# Reshaping a minibinder against serine acetyltransferase

The binder covered a patch of serine acetyltransferase built mostly from loops, with contributions from strand and helix, where aliphatic side chains lay among acidic and basic ones. All structures and binding effects described here were computed, not measured.

Target sequence: MEALMADARVTTAFRGERDRFGSRLDSIVQVLRLMLESDAFLALAAYRMKASLKARGIPVLPWLAHRLAMVSAQVSITDTAVVHPGVFIPNGQVVVFGLVEIQSGVTLSPWITVGPIGRSVIGPKIGSGARIGTGAKVMGEIEIGANARVGVNAVVLDDVPPNTTVVGMPARSAAD

Starting binder, 78 residues: GRHHFDDDEYEYMLETVKALFKFAQRVGYPENAKRALKEAFRDDEAKGEKAIDLFIKAWQSTGGDAEKAYEQFKEEFQ

Backbone model:
């Protein structure tokens, strides 16, 4: 629940609705509202449920929760991934596999893929506040710096410095 | 022999384990790295279970210091 309340705060902020919730009850109401209003938020909630059930060693239900995320908004996040509280999934269509870290405030736009390359199990670390653009592929044992911006359909195979925008295939700094 | 060319696979495994300890240190807990290690050994569940036991033991005994945990793992896995 705590992670979902952080997700709700980030979601409402990015939507331009609210920056803060007044109480714990207010936060819970916002979580429930977003689960009813947004297929993507419901999918994120399903992922959070899967992660919690796996941490408790509960069988079967994690599989069902994973299916709910897929059915709701085509969100597939494996149980090796670490998704910190407070992320924004505006539409869904997100694939994260392998050992990936996604920090708080990250935007995961539709049709993205984040994961390792080849036979590796080690995938990207996506720093706080980074915005991963629609259709982007962020692949390999690389780091996306804090508040970096990955352009639409960019193919990112190397580290991206903080506060830097990269575009293209292969992705390069937009300032260049 | 059938296992004479395992040196490259062994070194790849060690590099993977080293990266897994670094990940666990960064996030502050070993569970996601442990799951990745289990996935890496899915074709040999017995070796995977031994590797996981050594991984957790090294993590706990070194207080989550990735370099010390890796060195302990490497010594005990030999």
């Amino acid at each position: 629940m705590e992670a979902l309340m952080a997700d709700a705060r980030v979601t409402t902020a990015f939507r331009g609705e609210r920056d803060r919730f007044g109480s714990r009850l207010d936060s819970i109401v916002q979580v429930l509202r977003l689960m009813l209003e947004s297929d993507a938020f419901l999918a994120l909630a399903a992922y959070r449920m899967k992660a919690s059930l796996k941490a408790r060693g509960i069988p079967v239900l994690p599989w069902l929760a994973h299916r709910l995320a897929m059915v709701s908004a085509q969100v597939s996040i494996t149980d090796t991934a670490v998704v910190h509280p407070g992320v924004f999934i505006p539409n869904g269509q997100v694939v994260v596999f392998g050992l990936v870290e996604i920090q708080s405030g990250v935007t995961l736009s539709p049709w993205i893929t984040v994961g390792p390359i080849g036979r590796s199990v080690i995938g990207p670390k996506i720093g706080s506040g980074a915005r991963i653009g629609t259709g982007a592929k962020v692949m390999g044992e690389i780091e996306i710096g804090a508040n970096a911006r990955v352009g639409v359909n960019a193919v990112v195979l190397d580290d991206v410095p903080p506060n830097t925008t990269v575009v293209g295939m292969p992705a390069r700094s937009a300032a260049d | 022999g059938r296992h004479h060319f395992d040196d490259d696979e062994y070194e790849y495994m060690l590099e993977t384990v080293k990266a897994l300890f670094k990940f666990a240190q960064r996030v502050g807990y070993p569970e996601n790295a442990k799951r990745a290690l289990k996935e890496a050994f899915r074709d040999d569940e017995a070796k995977g279970e031994k590797a996981i036991d050594l991984f957790i033991k090294a993590w706990q005994s070194t207080g989550g210091d990735a370099e010390k945990a890796y060195e302990q793992f490497k010594e005990e896995f030999q």

In the starting model, two binder helices made the interface. On the first, Phe23 lay against target Val82, Leu99, Val100 and Glu101, while Arg26 formed a salt bridge with that glutamate. On the second, Asn32 and Arg35 hydrogen-bonded to the target backbone around Asp79. Each trial made substitutions in the best binder so far, the parent sequence.

## Trial 1

Modelling Leu20Tyr, Asn32Tyr and Arg35Tyr suggested far poorer binding than the parent sequence. Leu20 had touched target Ile122, Asn32 had bonded to the backbone of target Asp79, Thr80 and Ala81, and Arg35 to that of Asp79. The variant could not be placed reliably; perhaps three aromatic rings were too bulky.

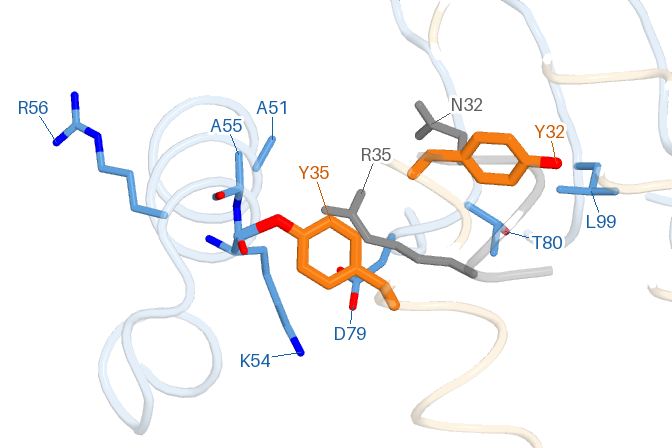
Asn32Tyr and Arg35Tyr near target Asp79 and Thr80, with old side chains gray, new ones orange and target residues blue. In every panel, a dashed line is a polar contact in that particular model; some don't hold up in repeat predictions, and the text doesn't count them.

## Trial 2

With Phe23Leu, Tyr29Lys, Arg35Gln and Glu39Asp, the predicted interaction suffered badly, and no dependable pose emerged. Tyr29 and Glu39 had only grazed the target, so losing the Phe23 ring or the Arg35 contacts seemed the likelier cause.

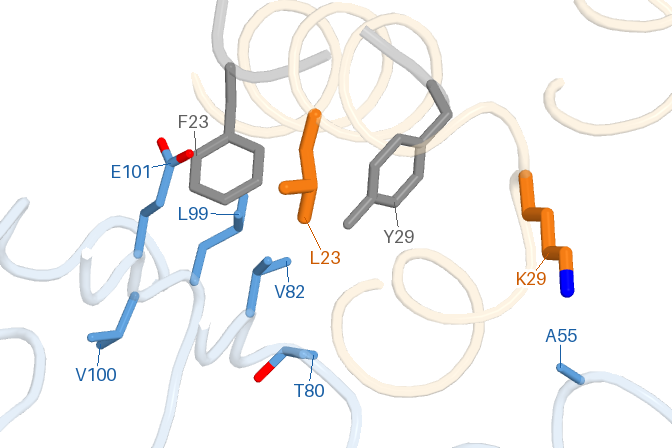
Phe23Leu and Tyr29Lys near target Val82, Leu99 and Glu101.

## Trial 3

The Leu20Ile and Ile56Thr variant was predicted to associate less readily than the parent sequence. One substitution moved a side-chain branch beside target Ile122, and the other put a polar group in the binder's third helix, off the interface. The pose was uncertain, and the contacts offered no clear explanation.

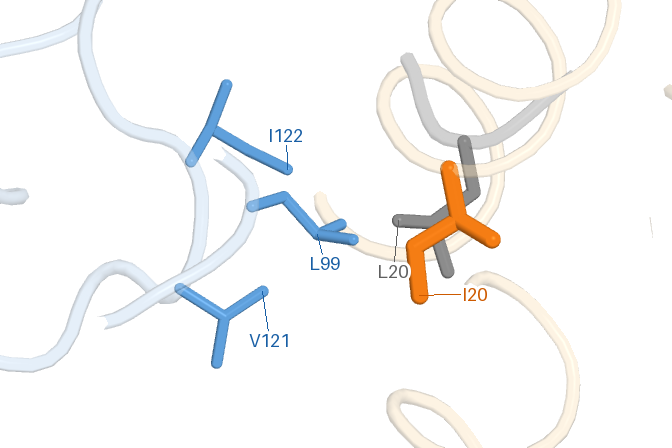
Leu20Ile near target Leu99, Val121 and Ile122.

## Trial 4

Set against the parent sequence, Phe23Trp, Val27Trp, Asn32Ser and Arg35His gave far inferior computed binding. Phe23 and Val27 had both rested against target Glu101, where two tryptophans may have been crowded. The shorter serine and histidine might also have missed the target backbone, though the variant's placement was unresolved.

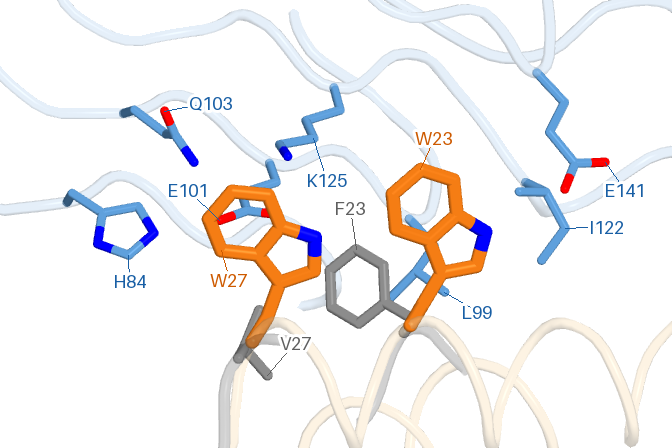
Phe23Trp and Val27Trp, overlaid on the earlier pose, near target Leu99 and Glu101.

## Trial 5

The binder bearing Leu20Arg, Tyr29Ile, Ala33Glu and Ala36Gln greatly underperformed the parent sequence in the predictions, with no settled pose. Leu20, Ala33 and Ala36 had faced the aliphatic patch of target Leu99, Val121 and Ile122. Burying charged or polar groups there would probably strip away their water without compensation.

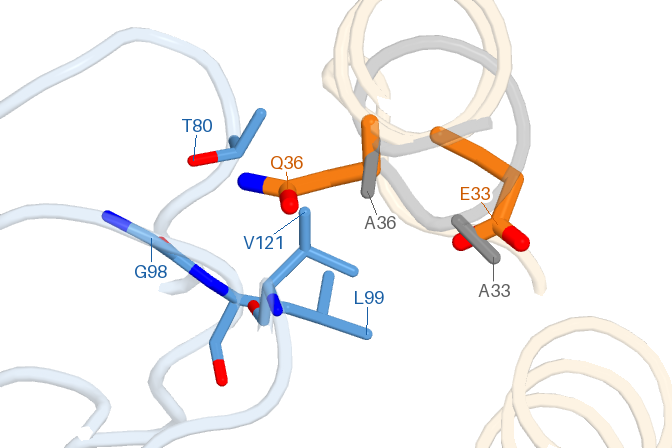
Ala36Gln and Ala33Glu, overlaid on the earlier pose, near target Leu99 and Val121.

## Trial 6

Calculations on Tyr12Ser and Arg35Gln suggested much poorer binding. Tyr12 had hydrogen-bonded to the backbone of target Arg119 and Ser120, and Arg35 to that of target Asp79. The shorter replacements may have supplied neither those bonds nor useful packing, but no trustworthy pose was available to check.

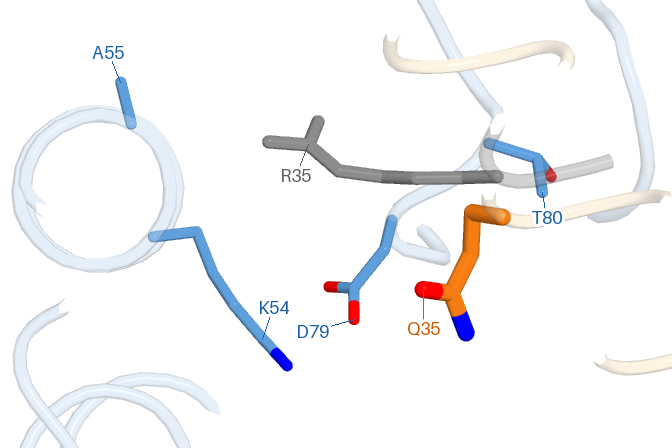
Arg35Gln near target Asp79 and Thr80.

## Trial 7

With Leu20Gln, Tyr29Leu and Arg35Gln, the modelled interaction suffered heavily and the binding mode became uncertain. An amide replaced the hydrocarbon beside target Ile122, plausibly a poor match. Arg35Gln again came with other substitutions, so its share remained unknown.

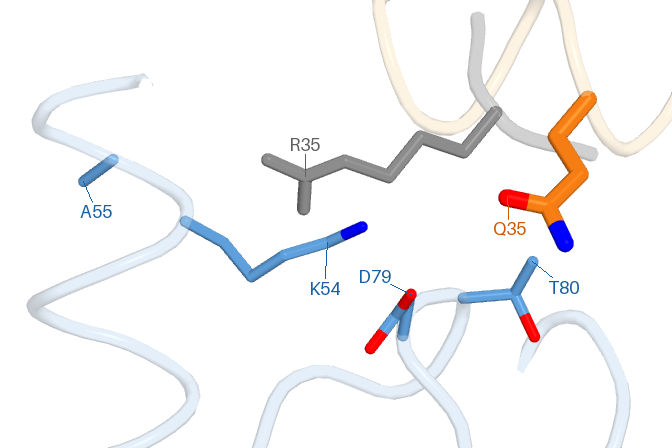
Arg35Gln beside target Lys54, Ala55, Asp79 and Thr80.

## Trial 8

The Val17Ala, Ala19Lys and Asn32Pro variant was predicted to associate more readily, and became the parent sequence. Lys19 kept alanine's contact with target Ile122 and added a salt bridge to target Glu141. Pro32 gave up asparagine's hydrogen bonds but still sat against target Thr80 and Val82, near the start of its helix, where proline is often tolerated. Position 17 stayed off the interface. Elsewhere, binder Glu9 gained a salt bridge to target Arg119, while binder Tyr12 lost its bond to that residue's backbone.

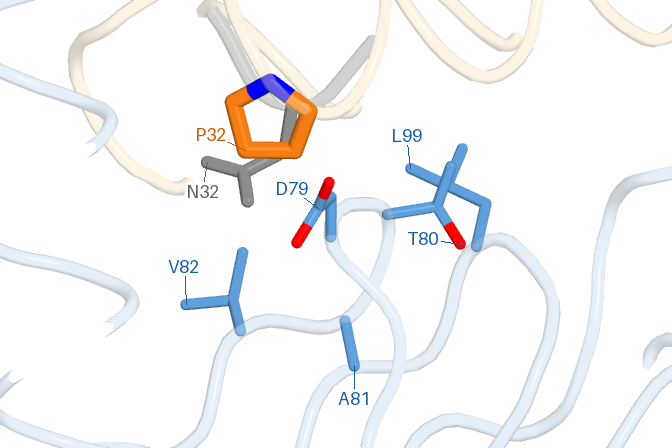
Asn32Pro near target Thr80, Ala81 and Val82.

## Trial 9

Compared with this new parent sequence, Lys19Ile, Phe23Tyr and Ala40Met gave far inferior predicted binding and no reliable pose. Isoleucine could not keep the salt bridge to target Glu141. The extra hydroxyl near target Val82 and Leu99, or the long methionine where alanine had met target Val121, may have added to the cost.

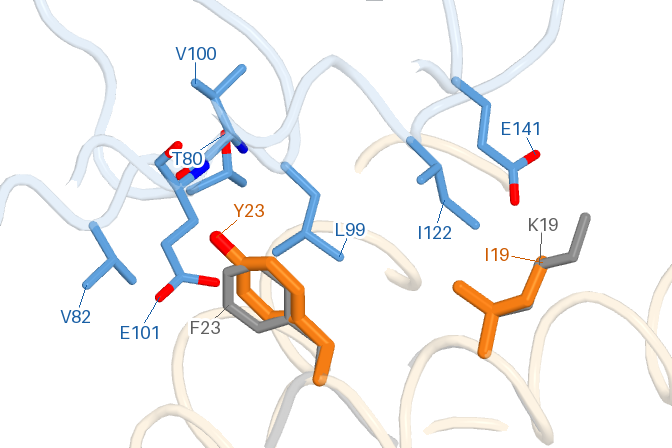
Phe23Tyr and Lys19Ile, overlaid on the earlier pose, near target Val82, Leu99 and Glu141.

## Trial 10

The binder bearing Leu20Gln, Arg26Pro and Ala33Val fell far short of the parent sequence in the calculations, and its placement was unclear. Proline removed the charge that had paired with target Glu101 and may have distorted the first helix. Glutamine again brought polarity toward target Ile122, while valine added bulk near target Leu99.

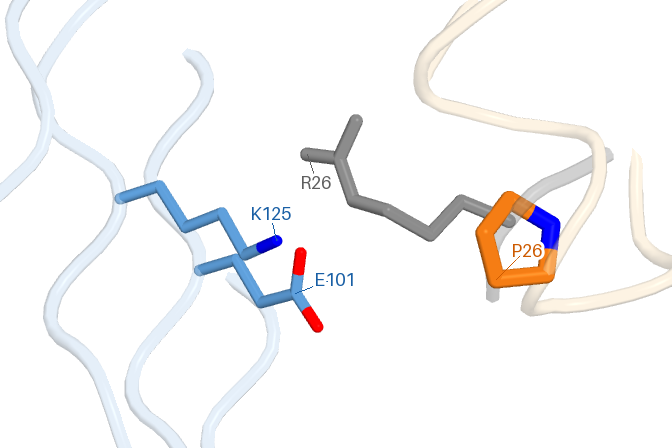
Arg26Pro, overlaid on the earlier pose, near target Glu101 and Lys125.

## Trial 11

Modelling Phe23Met, Arg26Glu and Ala36Val suggested much weaker binding, without a well-defined complex. Arg26 had lain near both target Glu101 and Lys125, so reversing its charge probably traded a salt bridge for repulsion, whatever it gained from the lysine. The Phe23 ring also went, and valine needed more room beside target Leu99 and Val121.

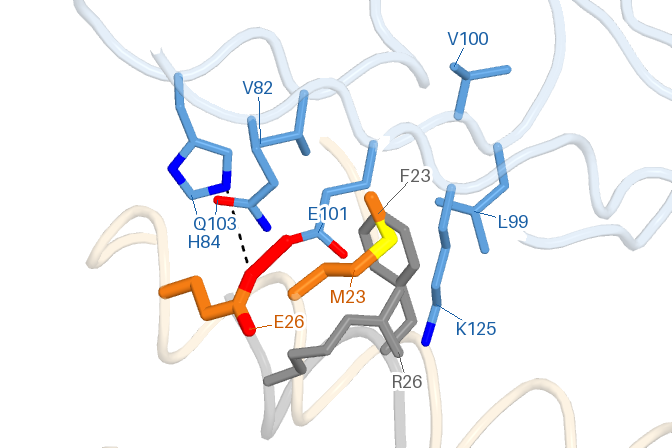
Phe23Met and Arg26Glu near target Val82, Glu101 and Lys125.

## Trial 12

With Tyr12Lys, Lys19Ser and Tyr29Glu, the predicted interaction suffered. Lys12 put a like charge beside target Arg119, where tyrosine had packed. Ser19 still touched target Ile122 but lost the bridge to Glu141, and Glu29 lost a light contact with target Val82. The binder's Glu9 salt bridge and some packing by Phe23 and Ala36 also disappeared, although Val27 gained contact with target Glu101.

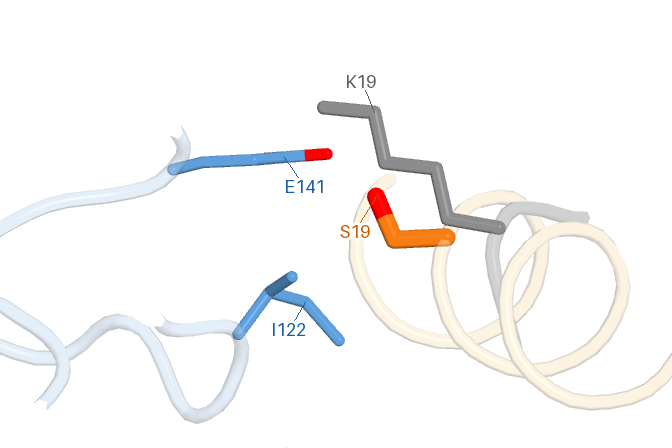
Lys19Ser near target Ile122 and Glu141.

## Trial 13

The Arg35Ala and Lys47Ser variant was expected to associate more readily, and both substitutions were carried forward. Arg35 had bonded to the backbone of target Asp79 but also lay near the positive target Lys54. Alanine fitted against target Asp79 and Thr80 without that repulsion, which may have outweighed losing the hydrogen bond and the binder's Glu9 salt bridge. Position 47 made no lasting contact, though an indirect effect remained possible. Earlier, larger replacements of Arg35 had also removed its charge, but alongside other interface changes.

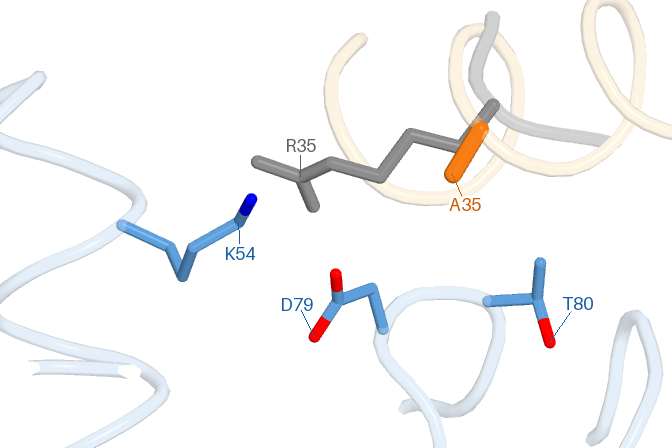
Arg35Ala near target Lys54, Asp79 and Thr80.

## Trial 14

Set against the parent sequence, Leu20Ile, Ala40Val, Glu45Pro and Ile56Thr gave superior computed binding, and all were kept. Leu20 and Ala40 had by now only brushed the target, whereas Ile20 packed against target Leu99 and Val121, and Val40 against Val121, suggesting a snugger hydrophobic fit. Binder Tyr29 settled onto target Val82, and binder Ala36 left target Val121. Positions 45 and 56 stayed off the interface. Leu20Ile and Ile56Thr had lost in trial 3, so their effect apparently depended on the surrounding sequence.

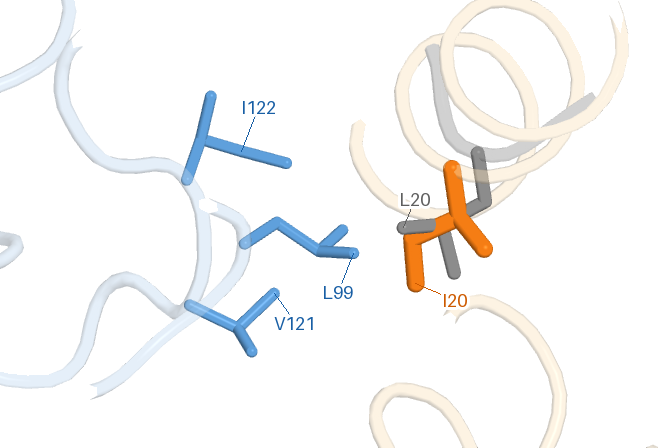
Leu20Ile beside target Leu99, Val121 and Ile122.

## Trial 15

The binder bearing Arg2His, Asp7Ala and Tyr29Gln outperformed the parent sequence in the predictions and replaced it. Gln29 lay against target Val82, as tyrosine had, and positions 2 and 7 had no persistent target contact before or after. The contacts did not explain the gain.

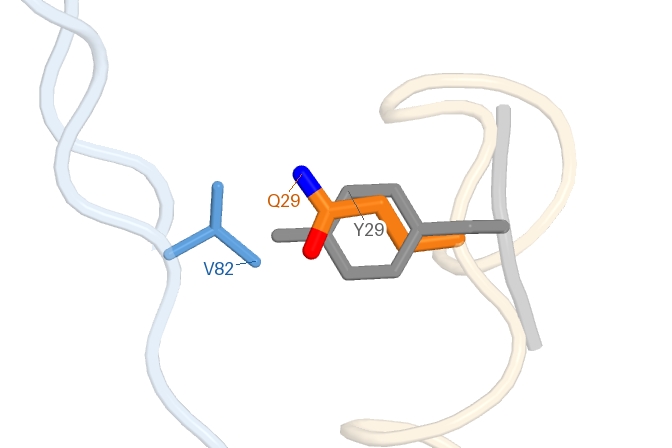
Tyr29Gln near target Val82.

## Trial 16

Modelling Gly28Lys and Ile52Val suggested essentially unchanged binding, and the parent sequence was retained. Neither the loop position nor the third-helix position engaged the target steadily in either design.

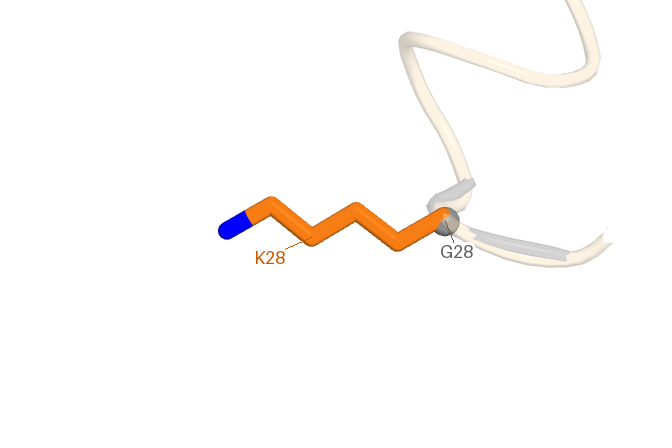
Gly28Lys, with no target residue close enough to draw.

## What the target favored

The best design came from trial 15, included the substitutions of trials 8, 13 and 14, and was predicted to bind far better than the start, with a confidently modelled interface.

Final binder: GHHHFDADEYEYMLETAKKIFKFAQRVGQPEPAKAALKEVFRDDPASGEKAIDLFTKAWQSTGGDAEKAYEQFKEEFQ

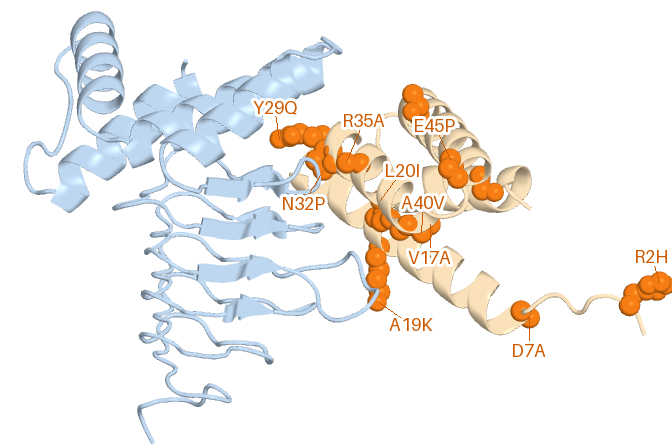
The final complex, with the target pale blue, the binder pale orange and side chains that differ from the start as orange spheres.

The predictions favored a hydrophobic centre on the binder: Phe23 against target Val82, Leu99 and Val100, with Ile20, Ala36 and Val40 covering target Leu99 and Val121. Around it, they favored positive Lys19 and Arg26 opposite target Glu141 and Glu101, Tyr12 against target Arg119, and compact Pro32 and Ala35 beside target Thr80.

They disfavored variants that replaced Phe23, removed the salt bridge at 19 or 26, put polar groups at 20 or 36, or placed aromatic rings at 32 and 35. Since substitutions always came in groups, each of these positional preferences remained an inference.